# Fitting a minibinder to a Thermotogae phosphoesterase

An exposed strand edge poses a mixed chemical problem. Its backbone offers hydrogen bonds in a fixed geometry, while the side chains around it can be acidic, basic and hydrophobic within a short stretch. The site studied here, on a phosphoesterase from Thermotogae, was of this kind. Every structure and binding outcome below came from computational prediction, not measurement.

Target sequence: MKWMIMSDSHDNMARIAEAVSLAIDREVDVLFHCGDLVSPFAARELLRFSGELHVVIGNNDGELLGLKSVLGNSLIKGPKEIEVNGHRVILMHEPFGLKDTIRGAFLLYGHTHNLDIRLDSSPVIVNPGESCGYLTGRPTVVIIDPNNLKYELIELE

Starting minibinder: SPPPRRVKIRLERDGRRRSIPVRAANITVERDGRGRVTIRIDDDSRILLRARYDVRIEPLPEQ

Co-folded model of the target and the binder:
Amino acid sequence: MKWMIMSDSHDNMARIAEAVSLAIDREVDVLFHCGDLVSPFAARELLRFSGELHVVIGNNDGELLGLKSVLGNSLIKGPKEIEVNGHRVILMHEPFGLKDTIRGAFLLYGHTHNLDIRLDSSPVIVNPGESCGYLTGRPTVVIIDPNNLKYELIELE
Amino acid sequence: SPPPRRVKIRLERDGRRRSIPVRAANITVERDGRGRVTIRIDDDSRILLRARYDVRIEPLPEQ
Repeated sequence: MKWMIMSDSHDNMARIAEAVSLAIDREVDVLFHCGDLVSPFAARELLRFSGELHVVIGNNDGELLGLKSVLGNSLIKGPKEIEVNGHRVILMHEPFGLKDTIRGAFLLYGHTHNLDIRLDSSPVIVNPGESCGYLTGRPTVVIIDPNNLKYELIELE
Repeated sequence: SPPPRRVKIRLERDGRRRSIPVRAANITVERDGRGRVTIRIDDDSRILLRARYDVRIEPLPEQ
């Protein structure tokens, strides 16, 4: 079982296309985008991924009607808890802080553009960093097996 | 094999630093002929970088 976690792609179409191609090549089953995808064009690129897709609304996702038209039920207003492959997943773009621990869940978030990978905690916490590379110069995605927490942190071109 | 412990993998390139806390017994840093870095964490997990990075492994306090 493989999940890809990405975030903050900010209409960098080349990096989004690369991430989707990587998800296909690595046989990813579920793709999470933790927000700030921005345009419906970027959303159409994500739809090249044919597996299960969850996209959280970020603070720069202003074209909501367009995004909803493209993504349908894959578009999520966070914070929201869903169940994916028998795992509890809490999706949000902007973190509310870590005072409210939800044991046994995955907490996936974005917004900060900074990596935050904490696999020995409860919840398991993943911020995949930014896929755009605009703020850090380090465009990244995470691929993880949710059952054993084996992962790859992958720098995009 | 040593027991797993908390460490920080520090990545530095072009004056910018990024740190990733992990729990690991063994960490291996490999570089290919183009300077791309692969970091293996207990043979289970990997960090795949496309550029040359300075990599440091530093201890962290246990949680």

In the starting model, binder strand 5 paired with target Y151, L153 and E155 through the backbones of R46 and L48. Binder strands 1 and 2 reached the target loops carrying D120, T136 and R138. Each mutant was made from the best design so far, the incumbent, and compared with it.

## Strand 5 and its surroundings

The L48R mutant's engagement with the target likely faded, according to the model. Binder L48 had packed against target I154. Arginine kept the backbone pairing and formed a salt bridge with target E152, but gave up I154 and brought a positive charge near target R26. Binder R18 also lost its packing against target R138. The new salt bridge apparently did not cover these costs.

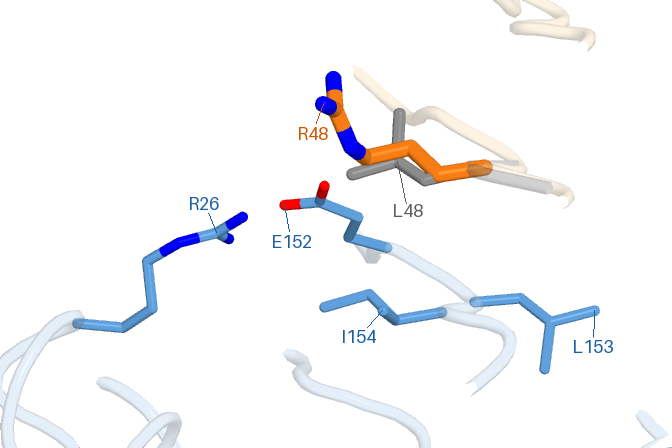
L48R, with the old side chain in gray, the new one in orange, and target R26, E152, L153 and I154 in blue. Dashes in these pictures mark polar contacts in a single prediction; the text follows the consensus of the predictions, so the two can differ.

Together, I20Y, L48D and Y53E were predicted to weaken binding. Aspartate at binder position 48 lost the target I154 contact and sat near the like charge of target E152. Binder E53 formed a salt bridge with target R138, replacing the tyrosine's packing and hydrogen bonds with target R138 and E155. Binder position 20 only grazed the target either way. No single swap could be blamed.

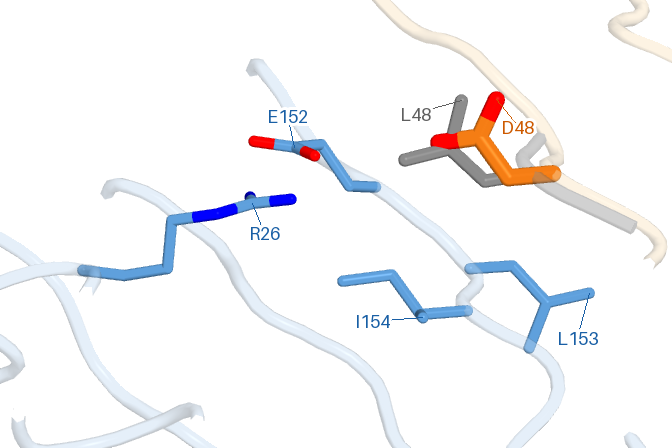
L48D beside target R26, E152, L153 and I154.

The mutant combining R18P, S45A and R46S was annotated as affinity-lowering in the prediction. Proline in strand 2 lost the hydrogen bonds to target T136 and R138, alanine lost one to the target Y151 backbone, and serine lost the salt bridge and packing with target E152. Strand 5 stayed paired, which suggested that side chains mattered beyond the backbone register.

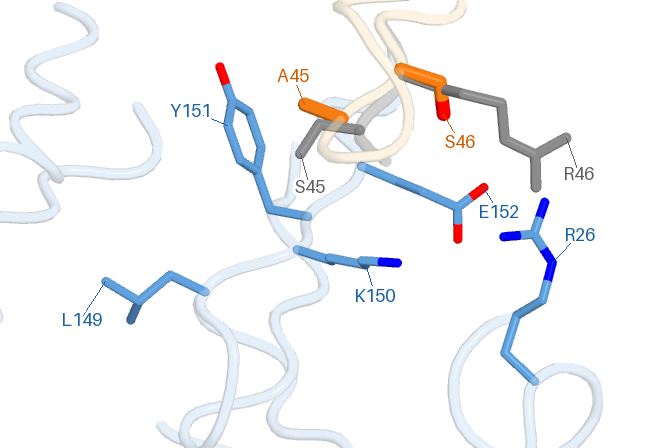
R46S and S45A with target R26, L149, K150, Y151 and E152.

## Around the target's T136 loop

D14L made the binder's predicted hold on the target neither better nor worse. Binder D14, in a loop, had only brushed target R138, and leucine found no lasting contact. The position seemed too peripheral for its charge to matter much, and the swap was not kept.

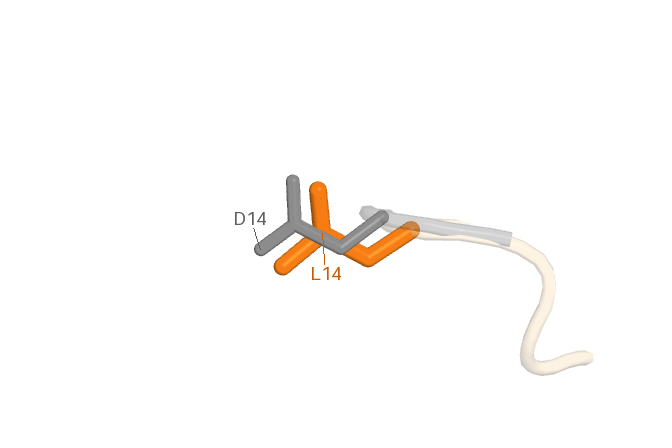
D14L, with no target residue close enough to be drawn.

R16H likely left complex formation unaffected in the model. Histidine lost the arginine's hydrogen bond to the target T136 backbone, while binder R18 picked up packing against T136. Either that bond was worth little or the neighbor compensated. The starting design remained the incumbent.

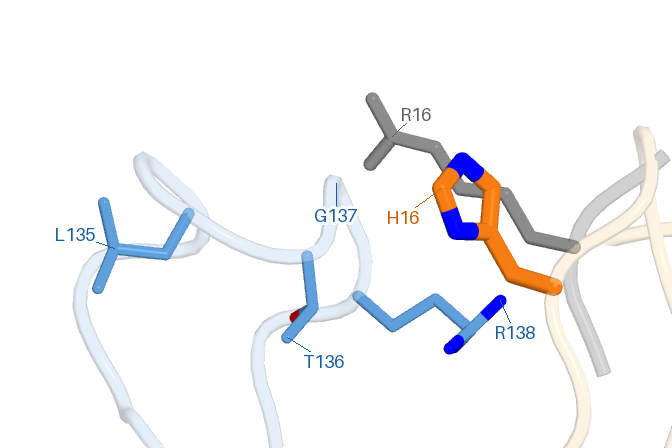
R16H near target L135, T136, G137 and R138.

## Charged patches across the site

For R46I, the computed verdict was a loss. Isoleucine preserved the backbone hydrogen bonds to target Y151 and L153, but not the packing and salt bridge with target E152. Binder R46 had also lain near the positive target R26, so its pairing with E152 apparently outweighed any repulsion.

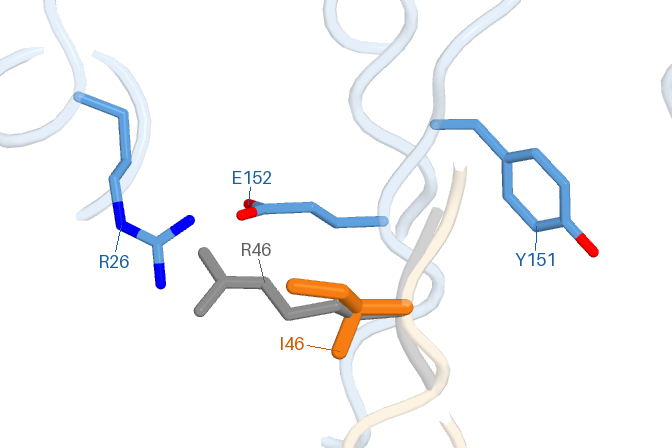
R46I with target R26, Y151 and E152.

With R6N, modelled engagement with the target likely weakened. Binder R6, on strand 1, had formed a salt bridge with target D120, whereas the shorter, neutral asparagine made no stable contact. This pointed to a useful role for positive charge near D120.

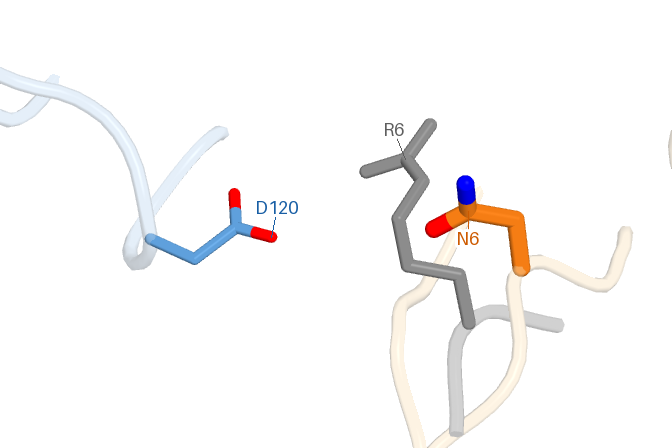
R6N opposite target D120.

In the computational screen, R16I, R18D and I57V together were predicted to strengthen binding. Binder I16 packed against target T136 in place of a hydrogen bond. Binder D18 lost the arginine's hydrogen bonds but kept its packing against target L115 and R138, and formed a salt bridge with R138. Binder R13 gained a salt bridge to target E155 and a hydrogen bond to the target G137 backbone, while binder position 57 had no steady contact before or after. Reversing the charge beside R138 was a plausible cause, though no mutant isolated it. All three swaps entered the incumbent.

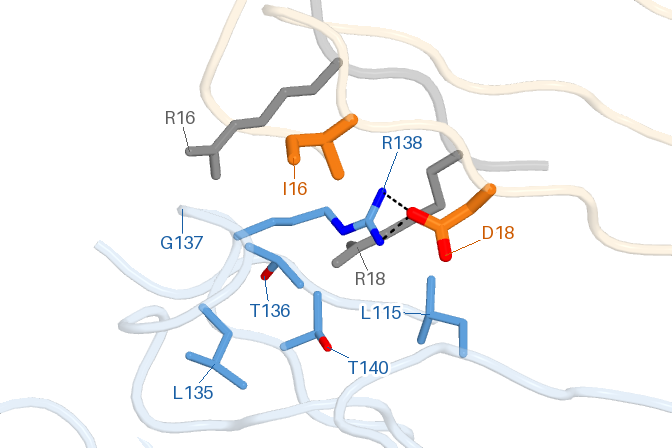
R18D and R16I among target L115, L135, T136, G137, R138 and T140.

## The two ends of strand 5

S45A was predicted to disfavor complex formation. Alanine still packed against target Y151 but lacked the hydroxyl that had bonded to its backbone. Binder D44 gained a backbone hydrogen bond with Y151, which seemingly did not make up the difference. Serine stayed.

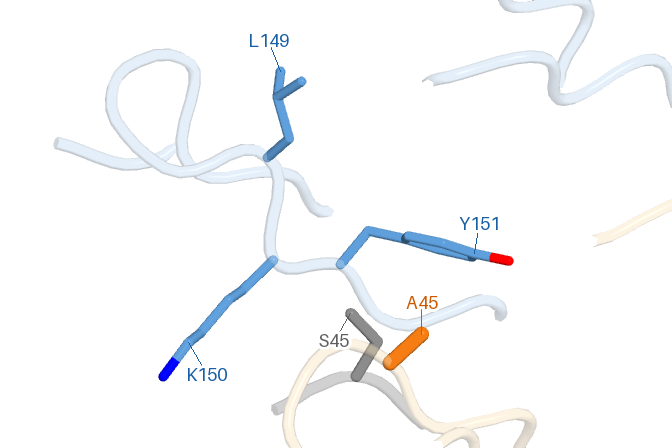
S45A next to target L149, K150 and Y151.

The computed verdict on R50V was neutral. In the loop after strand 5, valine kept the backbone hydrogen bond to target E155 and the packing against target E155 and E157. The salt bridge to E157 disappeared, but binder R36 formed one instead, perhaps offsetting the loss. The incumbent kept R50.

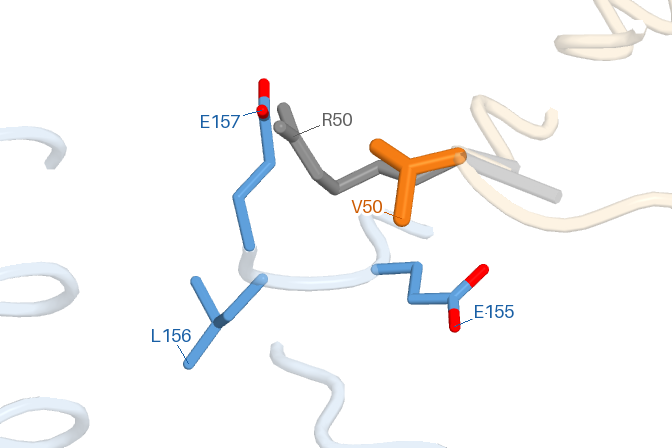
R50V alongside target E155, L156 and E157.

## The surface around target Y151 and I117

The R23A, I41Y and R46N mutant's predicted engagement faded sharply. In the incumbent, binder R23 and R46 had formed salt bridges with target D120 and E152, respectively, and binder I41 had lightly touched target Y151. The mutant could not be placed reliably, so its contacts were unknown. Removing both salt bridges may have contributed, as may the bulkier tyrosine.

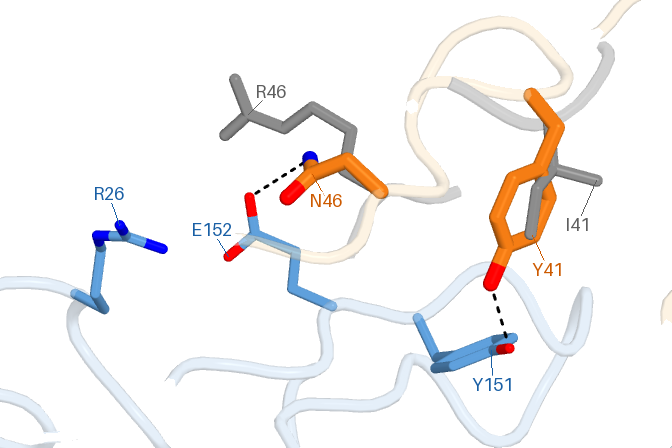
R46N and I41Y with target R26, Y151 and E152.

V22S was predicted to strengthen binding. Binder V22, on strand 2, had only skimmed target Y151, and serine made no persistent contact, but binder I41 now packed against Y151. The smaller residue may have let its neighbors settle, although its own contacts did not explain the gain. V22S was carried forward.

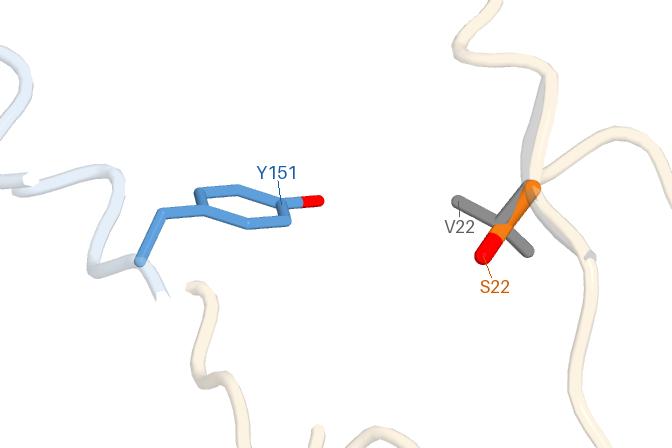
V22S near target Y151.

The combination of I20H, S45E and R50V was annotated as strongly affinity-lowering in the prediction. In the incumbent, binder I20 had packed against target I117, binder S45 had bonded to the target Y151 backbone, and binder R50 had paired with target E157. No trustworthy binding geometry emerged for the mutant. Since R50V alone had been neutral in the previous incumbent, suspicion fell on the other two swaps.

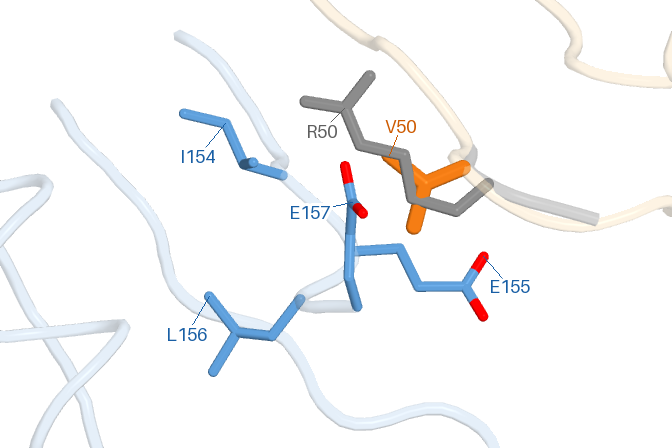
R50V, with the mutant laid onto the earlier design's pose, beside target I154, E155, L156 and E157.

I20M alone was expected to make the binder bind far worse. Methionine lost the isoleucine's packing against target I117 and made only glancing contact with target L153. Both side chains are hydrophobic, so shape probably mattered here: isoleucine is branched and suits a strand, whereas methionine is longer and more flexible.

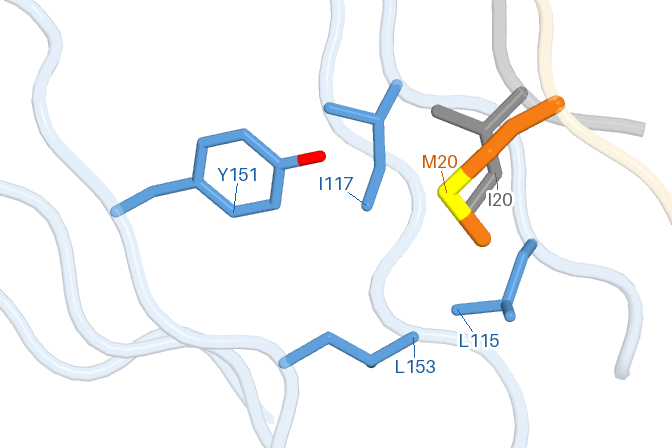
I20M among target L115, I117, Y151 and L153.

## The target's strand edges and flanking loops

R13F, I16K and L48R together likely disfavored complex formation, by a large computed margin. The swaps removed binder R13's salt bridge with target E155, added a charge where binder I16 had grazed target T136, and replaced the leucine resting on target I154. The mutant had no dependable pose. L48R had already been unfavorable alone, but its share here could not be separated.

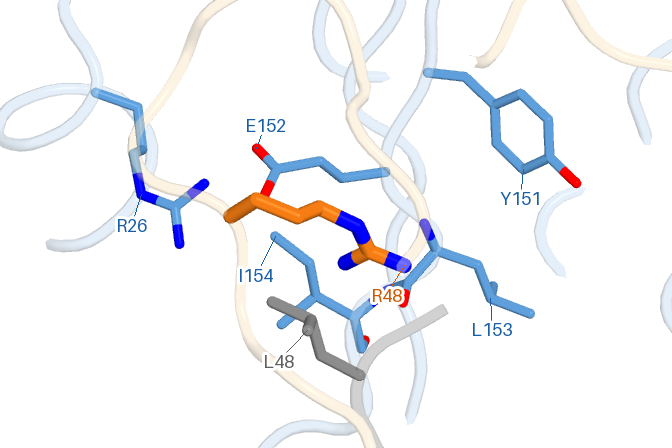
L48R, with the mutant laid onto the earlier design's pose, near target R26, Y151, E152, L153 and I154.

For I41D, L48F and A51Y, the computed verdict was a heavy loss. Binder I41 and L48 had packed against target Y151 and I154, respectively, and binder A51 had scarcely reached target E155. A charge at one packing position and aromatic bulk at the other sites could each have interfered, but the modelled complex was too uncertain to tell.

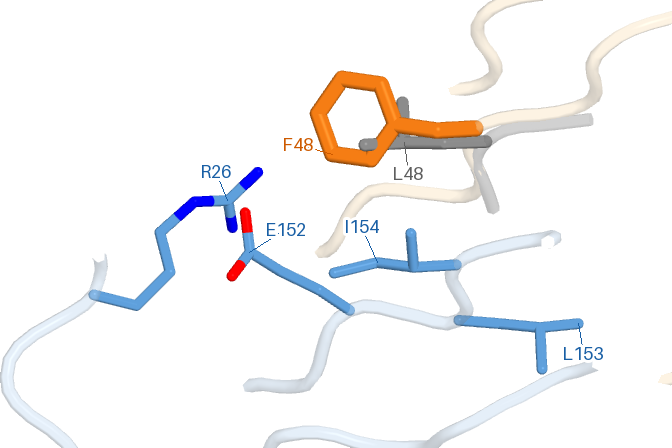
L48F with target R26, E152, L153 and I154.

The P21V, R46I and R50Y mutant's modelled engagement likely faded. Binder V21 gained backbone hydrogen bonds with target I117 and L119 and packed against target R118, while binder R6 regained a salt bridge to target D120. However, binder I46 and Y50 could only pack against target E152 and E157, where the arginines had formed salt bridges, and binder I41 lost its packing against target Y151. Given the earlier result for R46I alone, the losses may have masked useful new pairing.

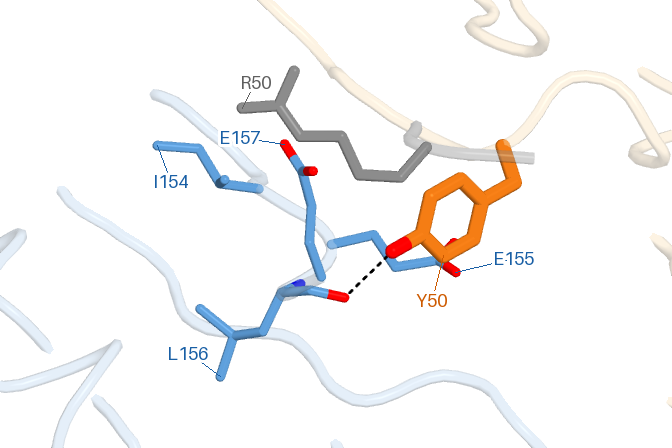
R50Y beside target I154, E155, L156 and E157.

In the screen, R13E, L48M and R50A were predicted to weaken binding greatly. Binder R13 and R50 had formed salt bridges with target E155 and E157, and binder L48 had rested against target I154. The mutant could not be positioned with confidence. Removing two positive charges and adding a negative one beside this acidic stretch was a plausible cause, though methionine's part remained unknown.

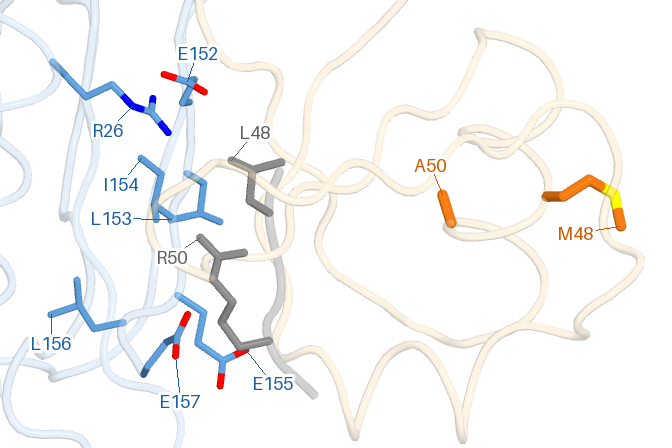
L48M and R50A, with the mutant laid onto the earlier design's pose, near target R26 and E152 through E157.

P21R was annotated as affinity-enhancing in the prediction, and it joined the incumbent. Binder P21 had hardly touched target I117 and R118. Arginine formed backbone hydrogen bonds with target I117 and L119, packed against target R118 and D120, and added a salt bridge to D120 and a hydrogen bond to target S121. Binder R6 also engaged D120, and binder D18 bonded to the target L115 backbone, while binder R23 and I41 lost their respective contacts with target D120 and Y151. Proline lacks a backbone NH, so replacing it probably allowed the pairing, as valine had, and arginine also supplied a complementary charge.

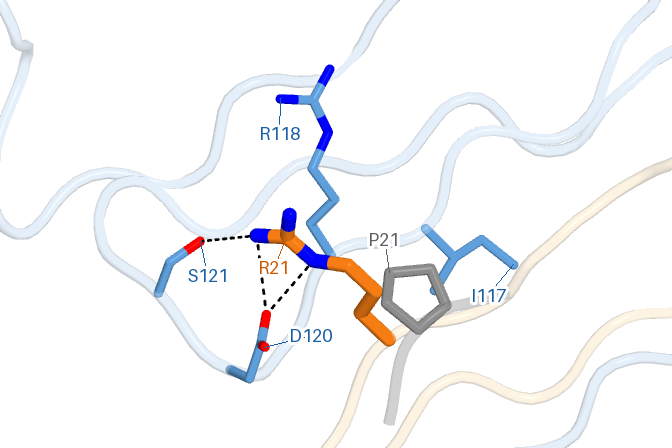
P21R with target I117, R118, D120 and S121.

## The whole interface

The best design overall carried R16I, R18D, P21R, V22S and I57V. It was predicted to bind far better than the starting design, with a confidently modelled interface.

Final minibinder: SPPPRRVKIRLERDGIRDSIRSRAANITVERDGRGRVTIRIDDDSRILLRARYDVRVEPLPEQ

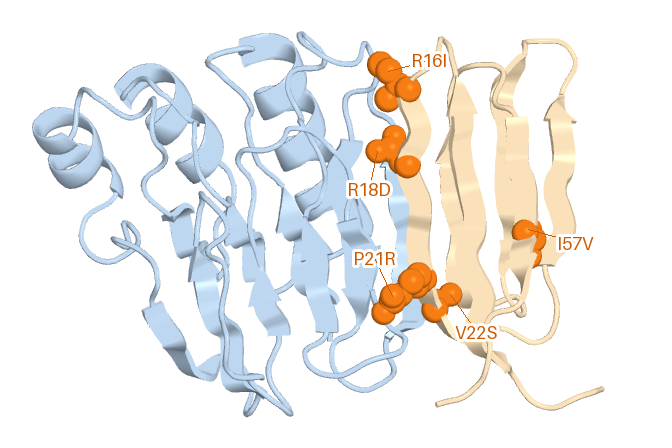
The final complex, with the target in pale blue, the binder in pale orange, and side chains that differ from the start as orange spheres.

The predictions favored a binder that paired with two stretches of target backbone: Y151 to E155 through binder positions 46 and 48, and I117 to L119 through a non-proline residue at binder position 21. Along binder strand 5, they favored serine at 45 for its bond to target Y151, arginine at 46 for target E152, and leucine at 48 against target I154. On strand 2, they favored a branched isoleucine at 20, which ended up packed against target I117, Y151 and L153.

Around this core, the models preferred complementary charges: binder R6 and R21 near target D120, and a positive residue within reach of target E157. Binder D18 opposite target R138 and binder I16 against target T136 belonged to a favorable combination, although neither was tested alone. Binder positions 14, 16 and 50 each tolerated a single swap, and serine was preferred to valine at 22. The changes to avoid, by these predictions, were methionine at binder position 20, a charge at 48, loss of the hydroxyl at 45, and removal of the arginines at 6 or 46.